Fitting an antibody to a loop on a Kazal-like domain

A loop rich in small residues gives an antibody few side chains to grip, and its polar backbone is costly to bury without hydrogen-bond partners. The target here, a Kazal-like domain-containing protein from jawed vertebrates, presents such a loop alongside hydrophobic and positively charged side chains. All structures and binding outcomes below are computational estimates, and none has been measured.

Target sequence: MKVTQSFLIAAIVAFIFTNMSKGININEETEQPACDKYILPGCARNYAPVCGTDGNTYSNECLMCLEIKQRKVNIRITKHAECNR

Starting antibody variable domains: VH: QVQLQQSGPRLVRPSQTLSLTCAISGDSVSSSYTIWSWIRQSPSRGLEWLGRTVYDEKWLNDYAVSVKSRITVNPDTSRNQFTLQLNSVTPEDTALYYCARVEFDRETFYLTGIRYWGQGTLVTVSS VL: QSALTQPASVSGSPGQSITISCTGTSSDVGNLDDANWYQQHPDKAPKVLLYEVSKRASGVSSRFSGSKSGNTASLTISGLQAEDQADYHCSSYTSSYGWVFGGGTKLTVL

In silico complex, binder last:
């Protein structure tokens, strides 16, 4: 009985710790930009801003995709707006 | 002194393939940030962009929706030229055809307009 | 058809200023932040005058200037000269249709 309670408590603590670590690591949902639908280089100049995981605001998704291609970096979308909005 | 010299037949029968060549001097068809385009002009449609090719680690093509099912633009690095191939032509494809060179601004990566044009080739599609 | 709308013709006298408008007629054209302008004399290929609304191409006279307000780009020719008699085309690059051209404007110098 006492040993069974100890295992249950340890399992609950491990579960809580595991989920807290996961929550800390995923406090922000990100999205891969749909770069394959754009014919790069050569974006339109429409304003439909996205915020990148690099902290930069891009005037549209195509321009983020151009930056990814030119710099060979992995930038993901944190939101479909300017970064500080 | 970039120059674009066009060649190809001026009369094509309906249902055949229109083929035009644009020879490049003073630049390479594989130059970075340089877009090689075909544009046509007719009284009924004015200026109409048809398609382009560009080299960026590989050849990247884009075509106007109106002709996308029938068009191919092919670079030829060995001859320093690029070609237009338009399949299944009709009299509505009768036009003055231009090849053109478009550049990117190296700092902004926006297109800087269509700076260099070939001399034009009037192609008539009729029986 | 998605298009840029230009007046079919304009006219002016030597020494005057004239303005040619280019208006986006659908959401597919965008706001013309990249507006280009071309001059075309009879039997010749178009020649780029302006790009990015107001930037003059190399060798283009300062008599040619460009502006934009909303979805309308404008080409202004000051000090009009006989050799300015030509067709003028506006253009914009779109992600949906590639390059789109206006129908062209015939300028007559009287």
């Amino acid at each position: 009985m006492k040993v069974t309670q100890s295992f249950l408590i340890a399992a609950i603590v491990a579960f809580i710790f595991t989920n807290m670590s996961k929550g800390i690591n995923i406090n922000e949902e990100t999205e891969q930009p749909a770069c394959d639908k754009y014919i790069l280089p050569g974006c339109a100049r429409n304003y439909a801003p996205v915020c990148g995981t690099d902290g930069n605001t891009y005037s549209n998704e195509c321009l983020m995709c151009l930056e990814i291609k030119q710099r060979k970096v992995n930038i993901r979308i944190t939101k479909h707006a300017e970064c500080n909005r | 002194q970039v120059q674009l010299q066009q060649s190809g037949p001026r009369l094509v029968r309906p249902s055949q393939t229109l083929s035009l060549t644009c020879a490049i001097s003073g630049d390479s068809v594989s130059s970075s940030y340089t877009i090689w385009s075909w544009i046509r002009q007719s009284p009924s449609r004015g200026l109409e962009w048809l398609g382009r090719t560009v080299y960026d680690e590989k050849w990247l093509n884009d075509y106007a929706v109106s002709v996308k099912s029938r068009i191919t633009v092919n670079p030829d690095t060995s001859r320093n030229q690029f070609t237009l191939q338009l399949n299944s032509v009709t009299p509505e494809d009768t036009a003055l055809y231009y090849c053109a060179r478009v550049e990117f601004d190296r700092e902004t990566f926006y297109l800087t307009g269509i700076r260099y044009w070939g001399q034009g080739t009037l192609v008539t599609v009729s029986s | 058809q998605s298009a840029l709308t230009q007046p079919a013709s304009v006219s002016g006298s030597p020494g005057q200023s004239i303005t040619i408008s280019c208006t986006g007629t659908s959401s597919d054209v965008g706001n013309l932040d990249d507006a280009n302008w071309y001059q075309q004399h009879p039997d010749k290929a178009p020649k780029v005058l302006l790009y990015e609304v107001s930037k003059r191409a190399s060798g283009v006279s300062s008599r040619f200037s460009g502006s934009k307000s909303g979805n309308t780009a404008s080409l202004t020719i000051s000090g009009l000269q006989a050799e300015d008699q030509a067709d003028y085309h506006c253009s914009s690059y779109t992600s949906s249709y590639g390059w789109v051209f206006g129908g062209g404007t015939k300028l007559t110098v009287l």

Residues are numbered sequentially along each chain. Each round alters the parent, the best design so far, and is compared with it.

Round 1 makes heavy-chain L60K+F104I, and predicted affinity rises. In CDR-H2, the leucine only grazes target L40 and K69, whereas lysine rests against I39 and hydrogen-bonds to the L40 backbone, despite the nearby positive charge of K69. In CDR-H3, isoleucine covers target P41 and G42 as phenylalanine does. Neither substitution can be credited alone, and both are carried forward.

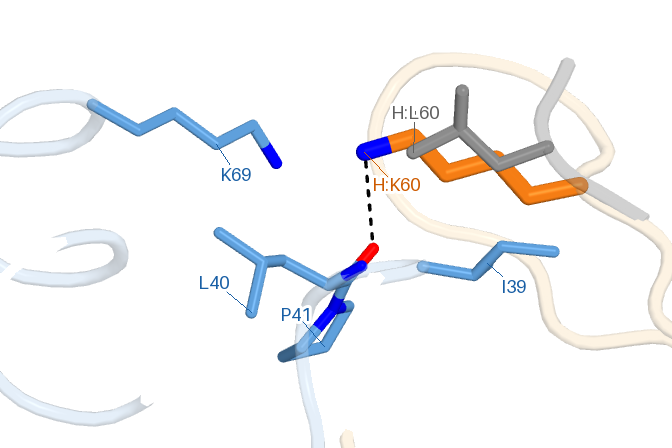
Heavy-chain L60K beside target I39, L40 and K69, with the old side chain gray, the new one orange and target residues blue. In every panel, a dashed line is a polar contact in that particular model; the text counts only contacts that most of the models share.

In round 2, heavy-chain D56N+F109G+Y110F ranks lower. In the parent, the aspartate forms a salt bridge with target K69, the phenylalanine touches L66, and the tyrosine lies against C43, A44, R45 and L63. The variant cannot be placed reliably on the target, so its contacts offer no explanation.

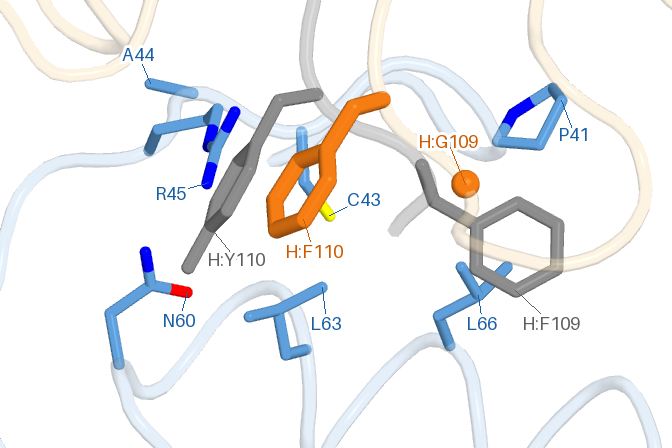
Heavy-chain Y110F and F109G near target C43, R45, L63 and L66.

Round 3, heavy-chain L111V, brings a large predicted gain. Both CDR-H3 residues contact target G42, but valine adds a hydrogen bond between its own backbone and that of target C43. The shorter side chain probably lets the two main chains approach closely enough to pair. This variant becomes the parent.

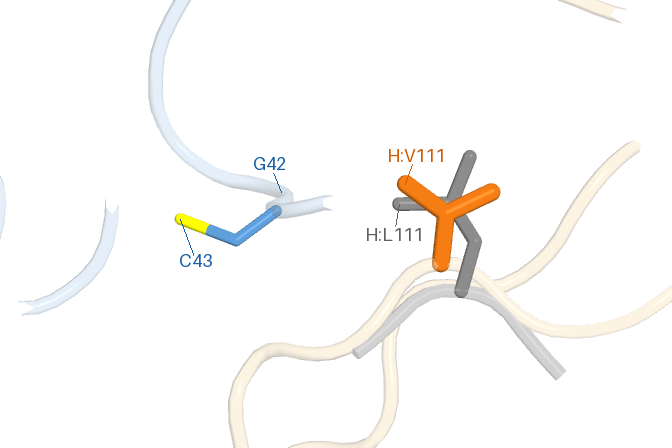
Heavy-chain L111V beside target G42 and C43.

Heavy-chain F109Y, in round 4, leaves predicted affinity about level. Tyrosine keeps the backbone bond to target C43 and the contact with L66, and also reaches Q70. The extra contact brings no evident benefit, so phenylalanine stays.

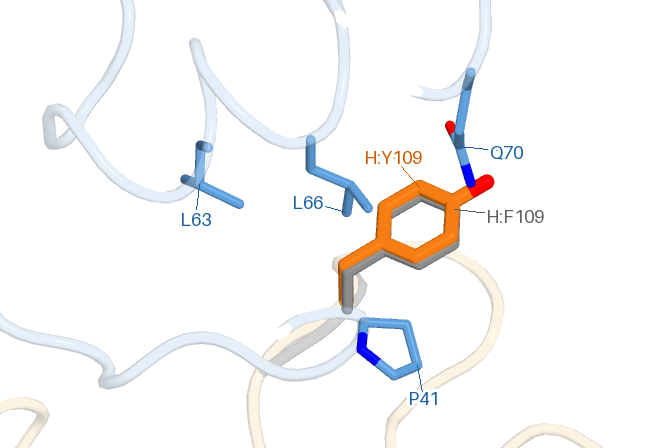
Heavy-chain F109Y near target L66 and Q70.

Round 5 tries light-chain S95F, which is predicted to be harmless. The CDR-L3 serine touches target Y38, and the ring extends this to K37, while heavy-chain F109 picks up target Q70. Again, covering more surface does not raise the ranking, and the parent stands.

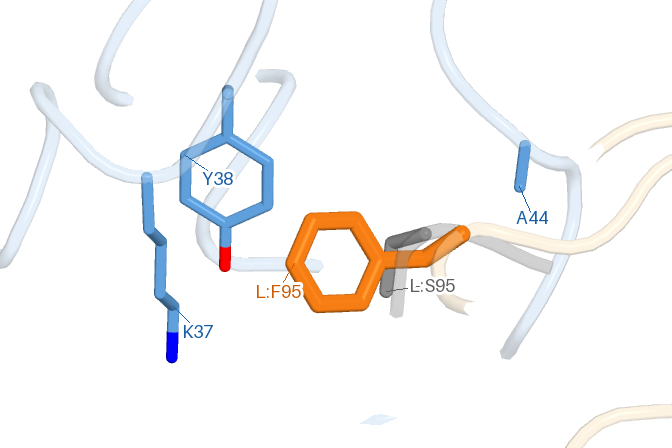
Light-chain S95F with target K37, Y38 and A44.

With heavy-chain R52K+I104A+Y110N in round 6, predicted affinity falls sharply. Lysine still meets target I39, but alanine keeps only P41, and asparagine merely brushes R45 and L66 in place of the tyrosine's broad contact. The antibody shifts, and heavy-chain F109 loses its backbone bond to target C43. Shrinking two CDR-H3 side chains may undermine the fit, though the substitutions cannot be judged separately.

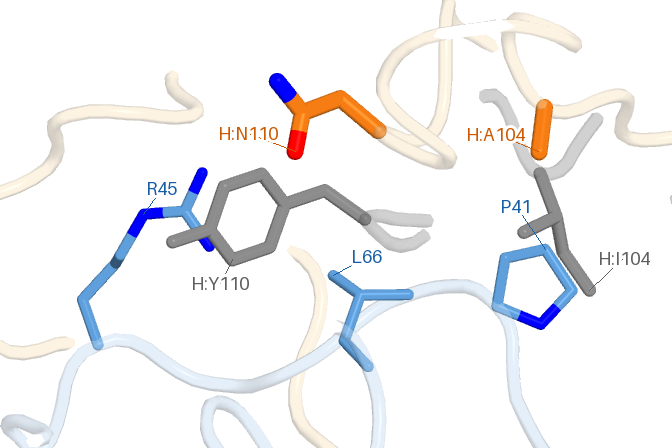
Heavy-chain Y110N and I104A near target P41, R45 and L66, with the parent laid onto the new pose.

Round 7 combines heavy-chain V54W+F109L+Y110K, for a large predicted loss. Where valine hardly reaches target I39, tryptophan spreads over K37, Y38 and I39. Leucine meets target P41 instead of C43 and L66, and lysine trades the tyrosine's packing for a positive charge beside target R45. The pose moves, and heavy-chain V111 also loses its backbone bond. Both bulk and charge repulsion may contribute.

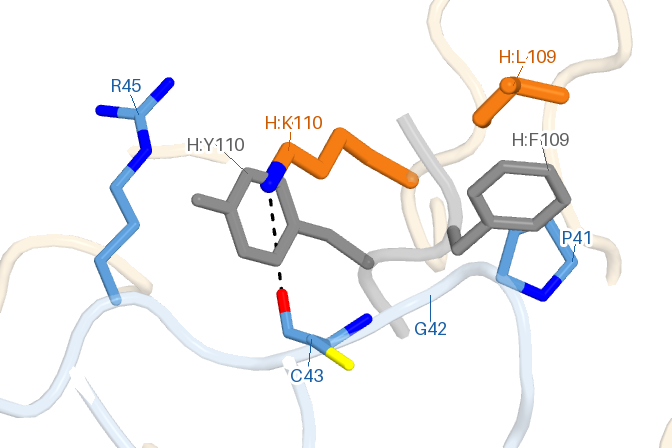
Heavy-chain Y110K and F109L near target P41, C43 and R45, with the parent laid onto the new pose.

Round 8 joins heavy-chain V54I+K60L to light-chain D33T and is predicted to improve binding. Isoleucine gains contact with target P41. Restoring leucine gives up packing against target I39 but removes a like charge near K69. In CDR-L1, threonine keeps the aspartate's contact with target R45 and adds hydrogen bonds to the backbone of R45 and N46. Any of these could help, and all three enter the parent.

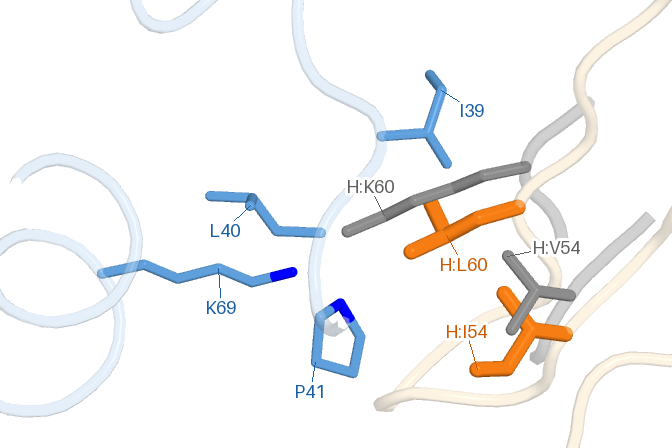
Heavy-chain K60L and V54I with target I39, L40, P41 and K69.

Heavy-chain D56V, in round 9, ranks far lower. Valine still sits against target P41 but cannot form the aspartate's salt bridge with K69. Because this substitution stands alone, it is good evidence that the charge pair matters in the model.

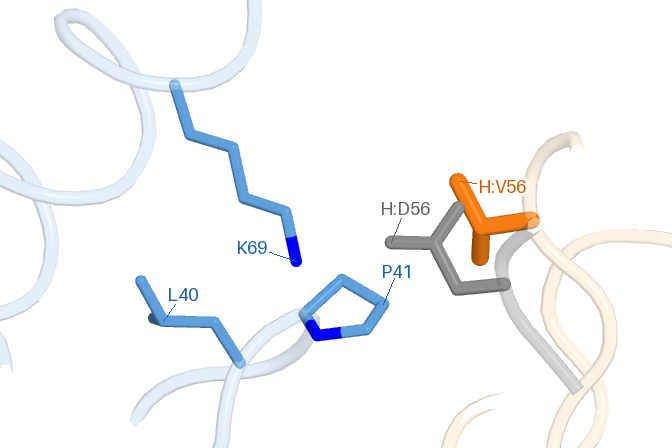
Heavy-chain D56V beside target P41 and K69.

In round 10, light-chain T33D+Y93F ranks about the same as the parent and is not kept. Aspartate touches target R45 without the threonine's backbone bonds, and phenylalanine covers C43 and A44 as tyrosine does. Light-chain S95 loses its bond to target A44. New packing, heavy-chain Y33 on target P41 and heavy-chain L60 on target I39, may compensate.

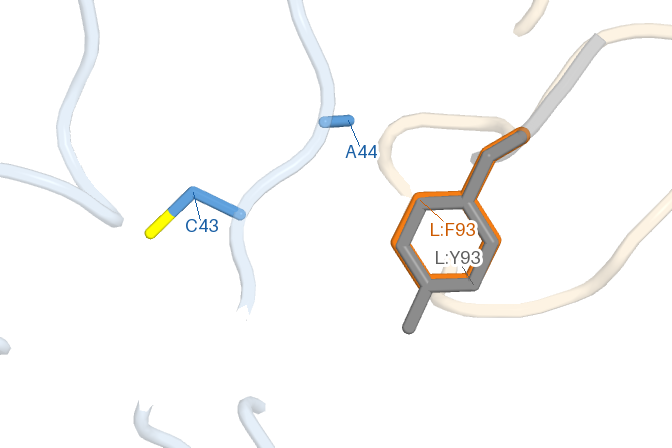
Light-chain Y93F beside target C43 and A44.

Round 11, light-chain T33S+Y93N+S95A, is predicted to be very harmful. Serine retains contact with target R45 but drops the backbone bonds. Asparagine scarcely reaches target C43 and A44, and alanine gives up both Y38 and the bond to A44. Since the same hydrogen bonds disappear with no predicted loss in round 10, reduced packing is the likelier cause.

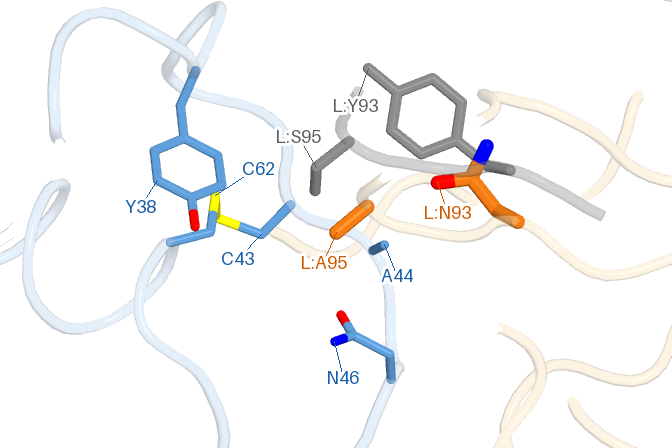
Light-chain S95A and Y93N near target Y38, C43 and A44.

Round 12 pairs heavy-chain I54V+Y110F with light-chain S95R, and predicted affinity falls. Valine still touches target P41, and phenylalanine keeps the tyrosine's partners. Arginine loses the serine's contact with target Y38 and bond to A44, only skimming that surface. This is the clearest structural change, though its effect is not isolated.

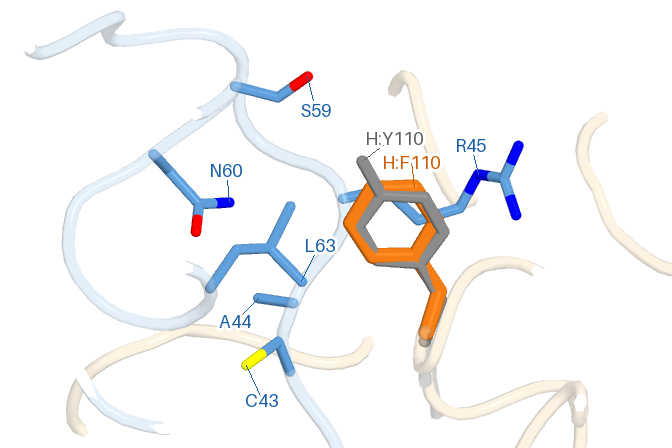
Heavy-chain Y110F among target C43, A44, R45 and L63.

Round 13 makes heavy-chain V111L, which is predicted to impair binding. Leucine keeps target G42 but loses the backbone pairing with C43, and light-chain S95 releases target A44. This mirrors round 3 and supports the idea that side-chain shape here governs a main-chain bond.

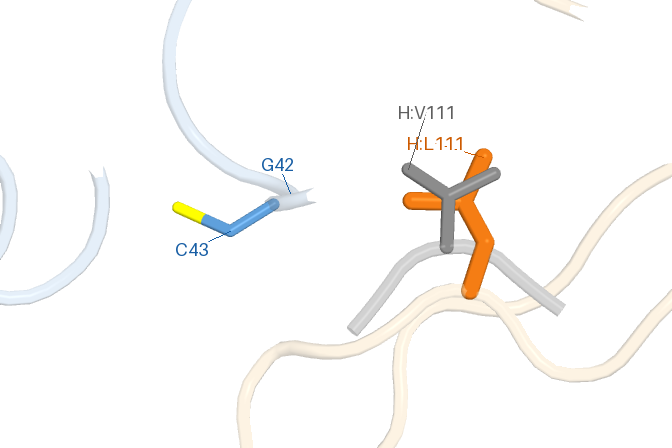
Heavy-chain V111L beside target G42 and C43.

Light-chain Y93F alone, in round 14, is predicted to be neutral and is not adopted. The ring still covers target C43 and A44, and the surrounding contacts rearrange as in round 10. The hydroxyl appears dispensable. Comparing the two rounds also suggests that light-chain T33 offers little over aspartate in this setting.

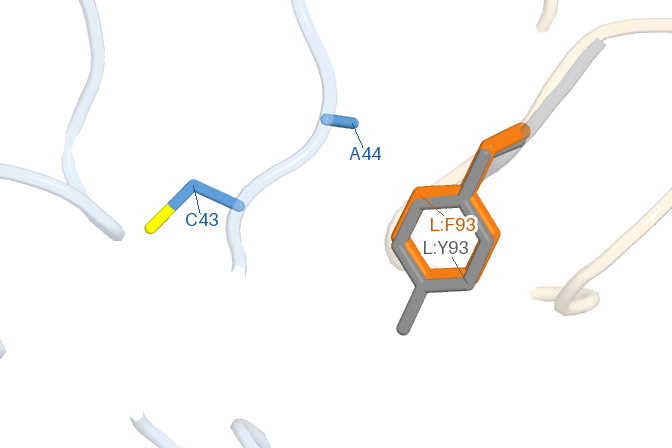
Light-chain Y93F with target C43 and A44.

Round 15 tests heavy-chain Y110Q and gives a predicted loss. Glutamine still contacts target C43, R45 and L63 and now hydrogen-bonds to the A44 backbone, while heavy-chain V111 gains a bond to target R45. The contacts alone do not explain the loss, but a flexible polar chain may fill this space less well than a rigid ring.

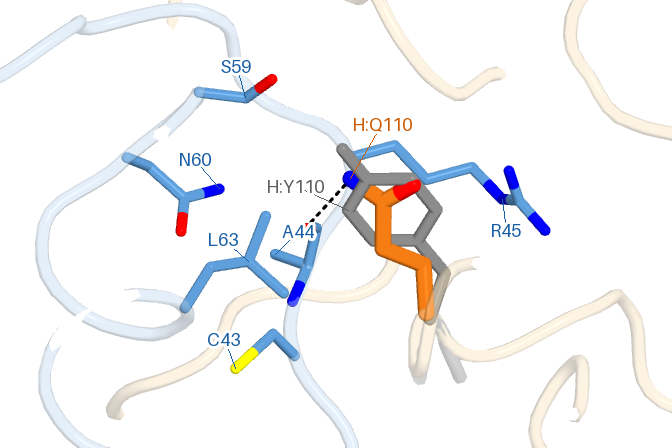
Heavy-chain Y110Q among target C43, A44, R45 and L63.

In round 16, light-chain E52I+Y93R+S95V ranks far lower. It removes the glutamate that pairs with target R45, the ring over C43 and A44, and the serine that bonds to A44. No dependable pose emerges, so the cause is uncertain, although a more positive surface plausibly suits target R45 poorly.

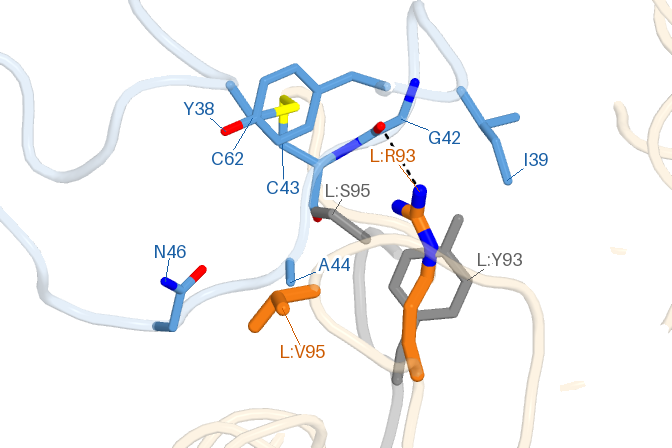
Light-chain S95V and Y93R near target Y38, C43 and A44.

Heavy-chain R52G+I104T, in round 17, is predicted to be harmful. Arginine lies against target I39 and bonds to its backbone, whereas glycine makes no lasting contact. Threonine keeps target G42 but loses P41, and heavy-chain I54 and light-chain S95 lose their contacts too. Either substitution could loosen the modelled hold on the loop.

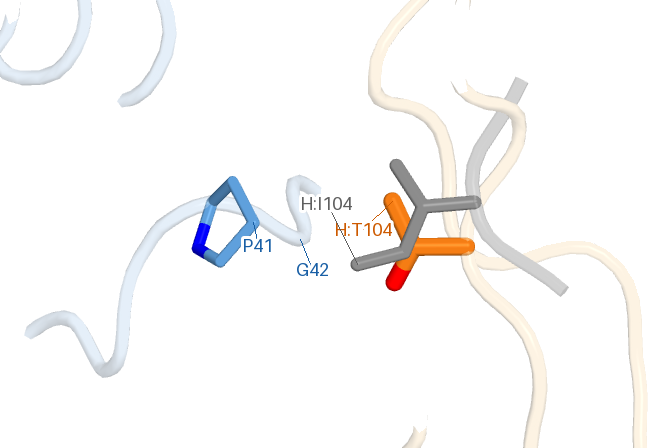
Heavy-chain I104T beside target P41 and G42.

Round 18 combines heavy-chain I104F+F109G with light-chain N31K, and predicted affinity is essentially unchanged. Phenylalanine covers target P41 and G42 as isoleucine does. Glycine loses target L66 but keeps the backbone bond to C43, suggesting that this position works mainly through its main chain. Lysine gives up only faint contacts with target N46 and Y47, and heavy-chain R52 gains a bond to the target P41 backbone. The parent is retained.

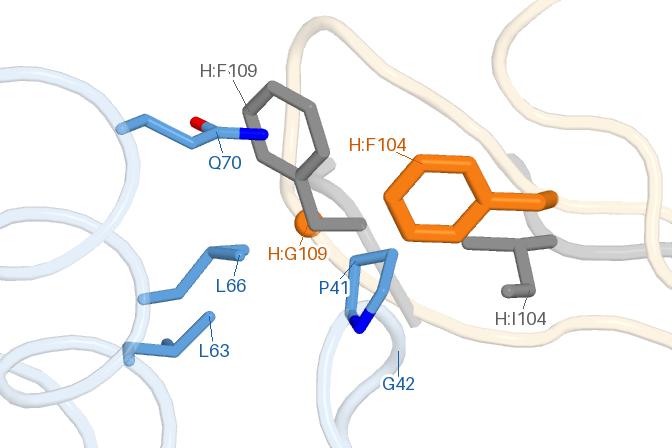
Heavy-chain F109G and I104F near target P41, G42 and L66.

The best design is the round 8 variant, which carries heavy-chain V54I+F104I+L111V and light-chain D33T. It ranks far higher than the start, and its interface is predicted with confidence.

Final sequences: VH: QVQLQQSGPRLVRPSQTLSLTCAISGDSVSSSYTIWSWIRQSPSRGLEWLGRTIYDEKWLNDYAVSVKSRITVNPDTSRNQFTLQLNSVTPEDTALYYCARVEIDRETFYVTGIRYWGQGTLVTVSS VL: QSALTQPASVSGSPGQSITISCTGTSSDVGNLTDANWYQQHPDKAPKVLLYEVSKRASGVSSRFSGSKSGNTASLTISGLQAEDQADYHCSSYTSSYGWVFGGGTKLTVL

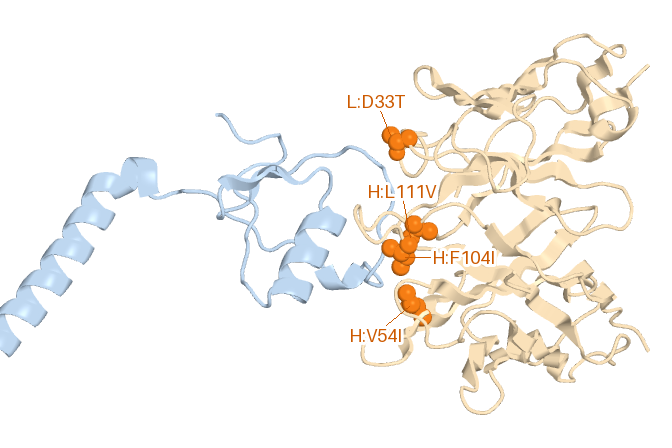
The final complex, with the target pale blue, the antibody pale orange and side chains that differ from the start as orange spheres.

The predictions favor a binder that pairs its backbone with target C43 through heavy-chain positions 109 and 111. Valine is preferred to leucine at 111, while 109 accepts phenylalanine, tyrosine or, in one combination, glycine. They also favor heavy-chain D56 opposite target K69 and tyrosine at heavy-chain 110, against target C43, A44, R45 and L63.

With less certainty, because the substitutions mostly come in groups, they favor an aromatic ring at light-chain 93, a sizeable hydrophobic residue at heavy-chain 104, arginine at heavy-chain 52 by target I39, and an acid at light-chain 52 facing target R45. The predictions argue against removing these charge pairs, swapping the rings over target C43 and A44 for polar or positive side chains, and assuming that an extra contact at the rim raises predicted affinity.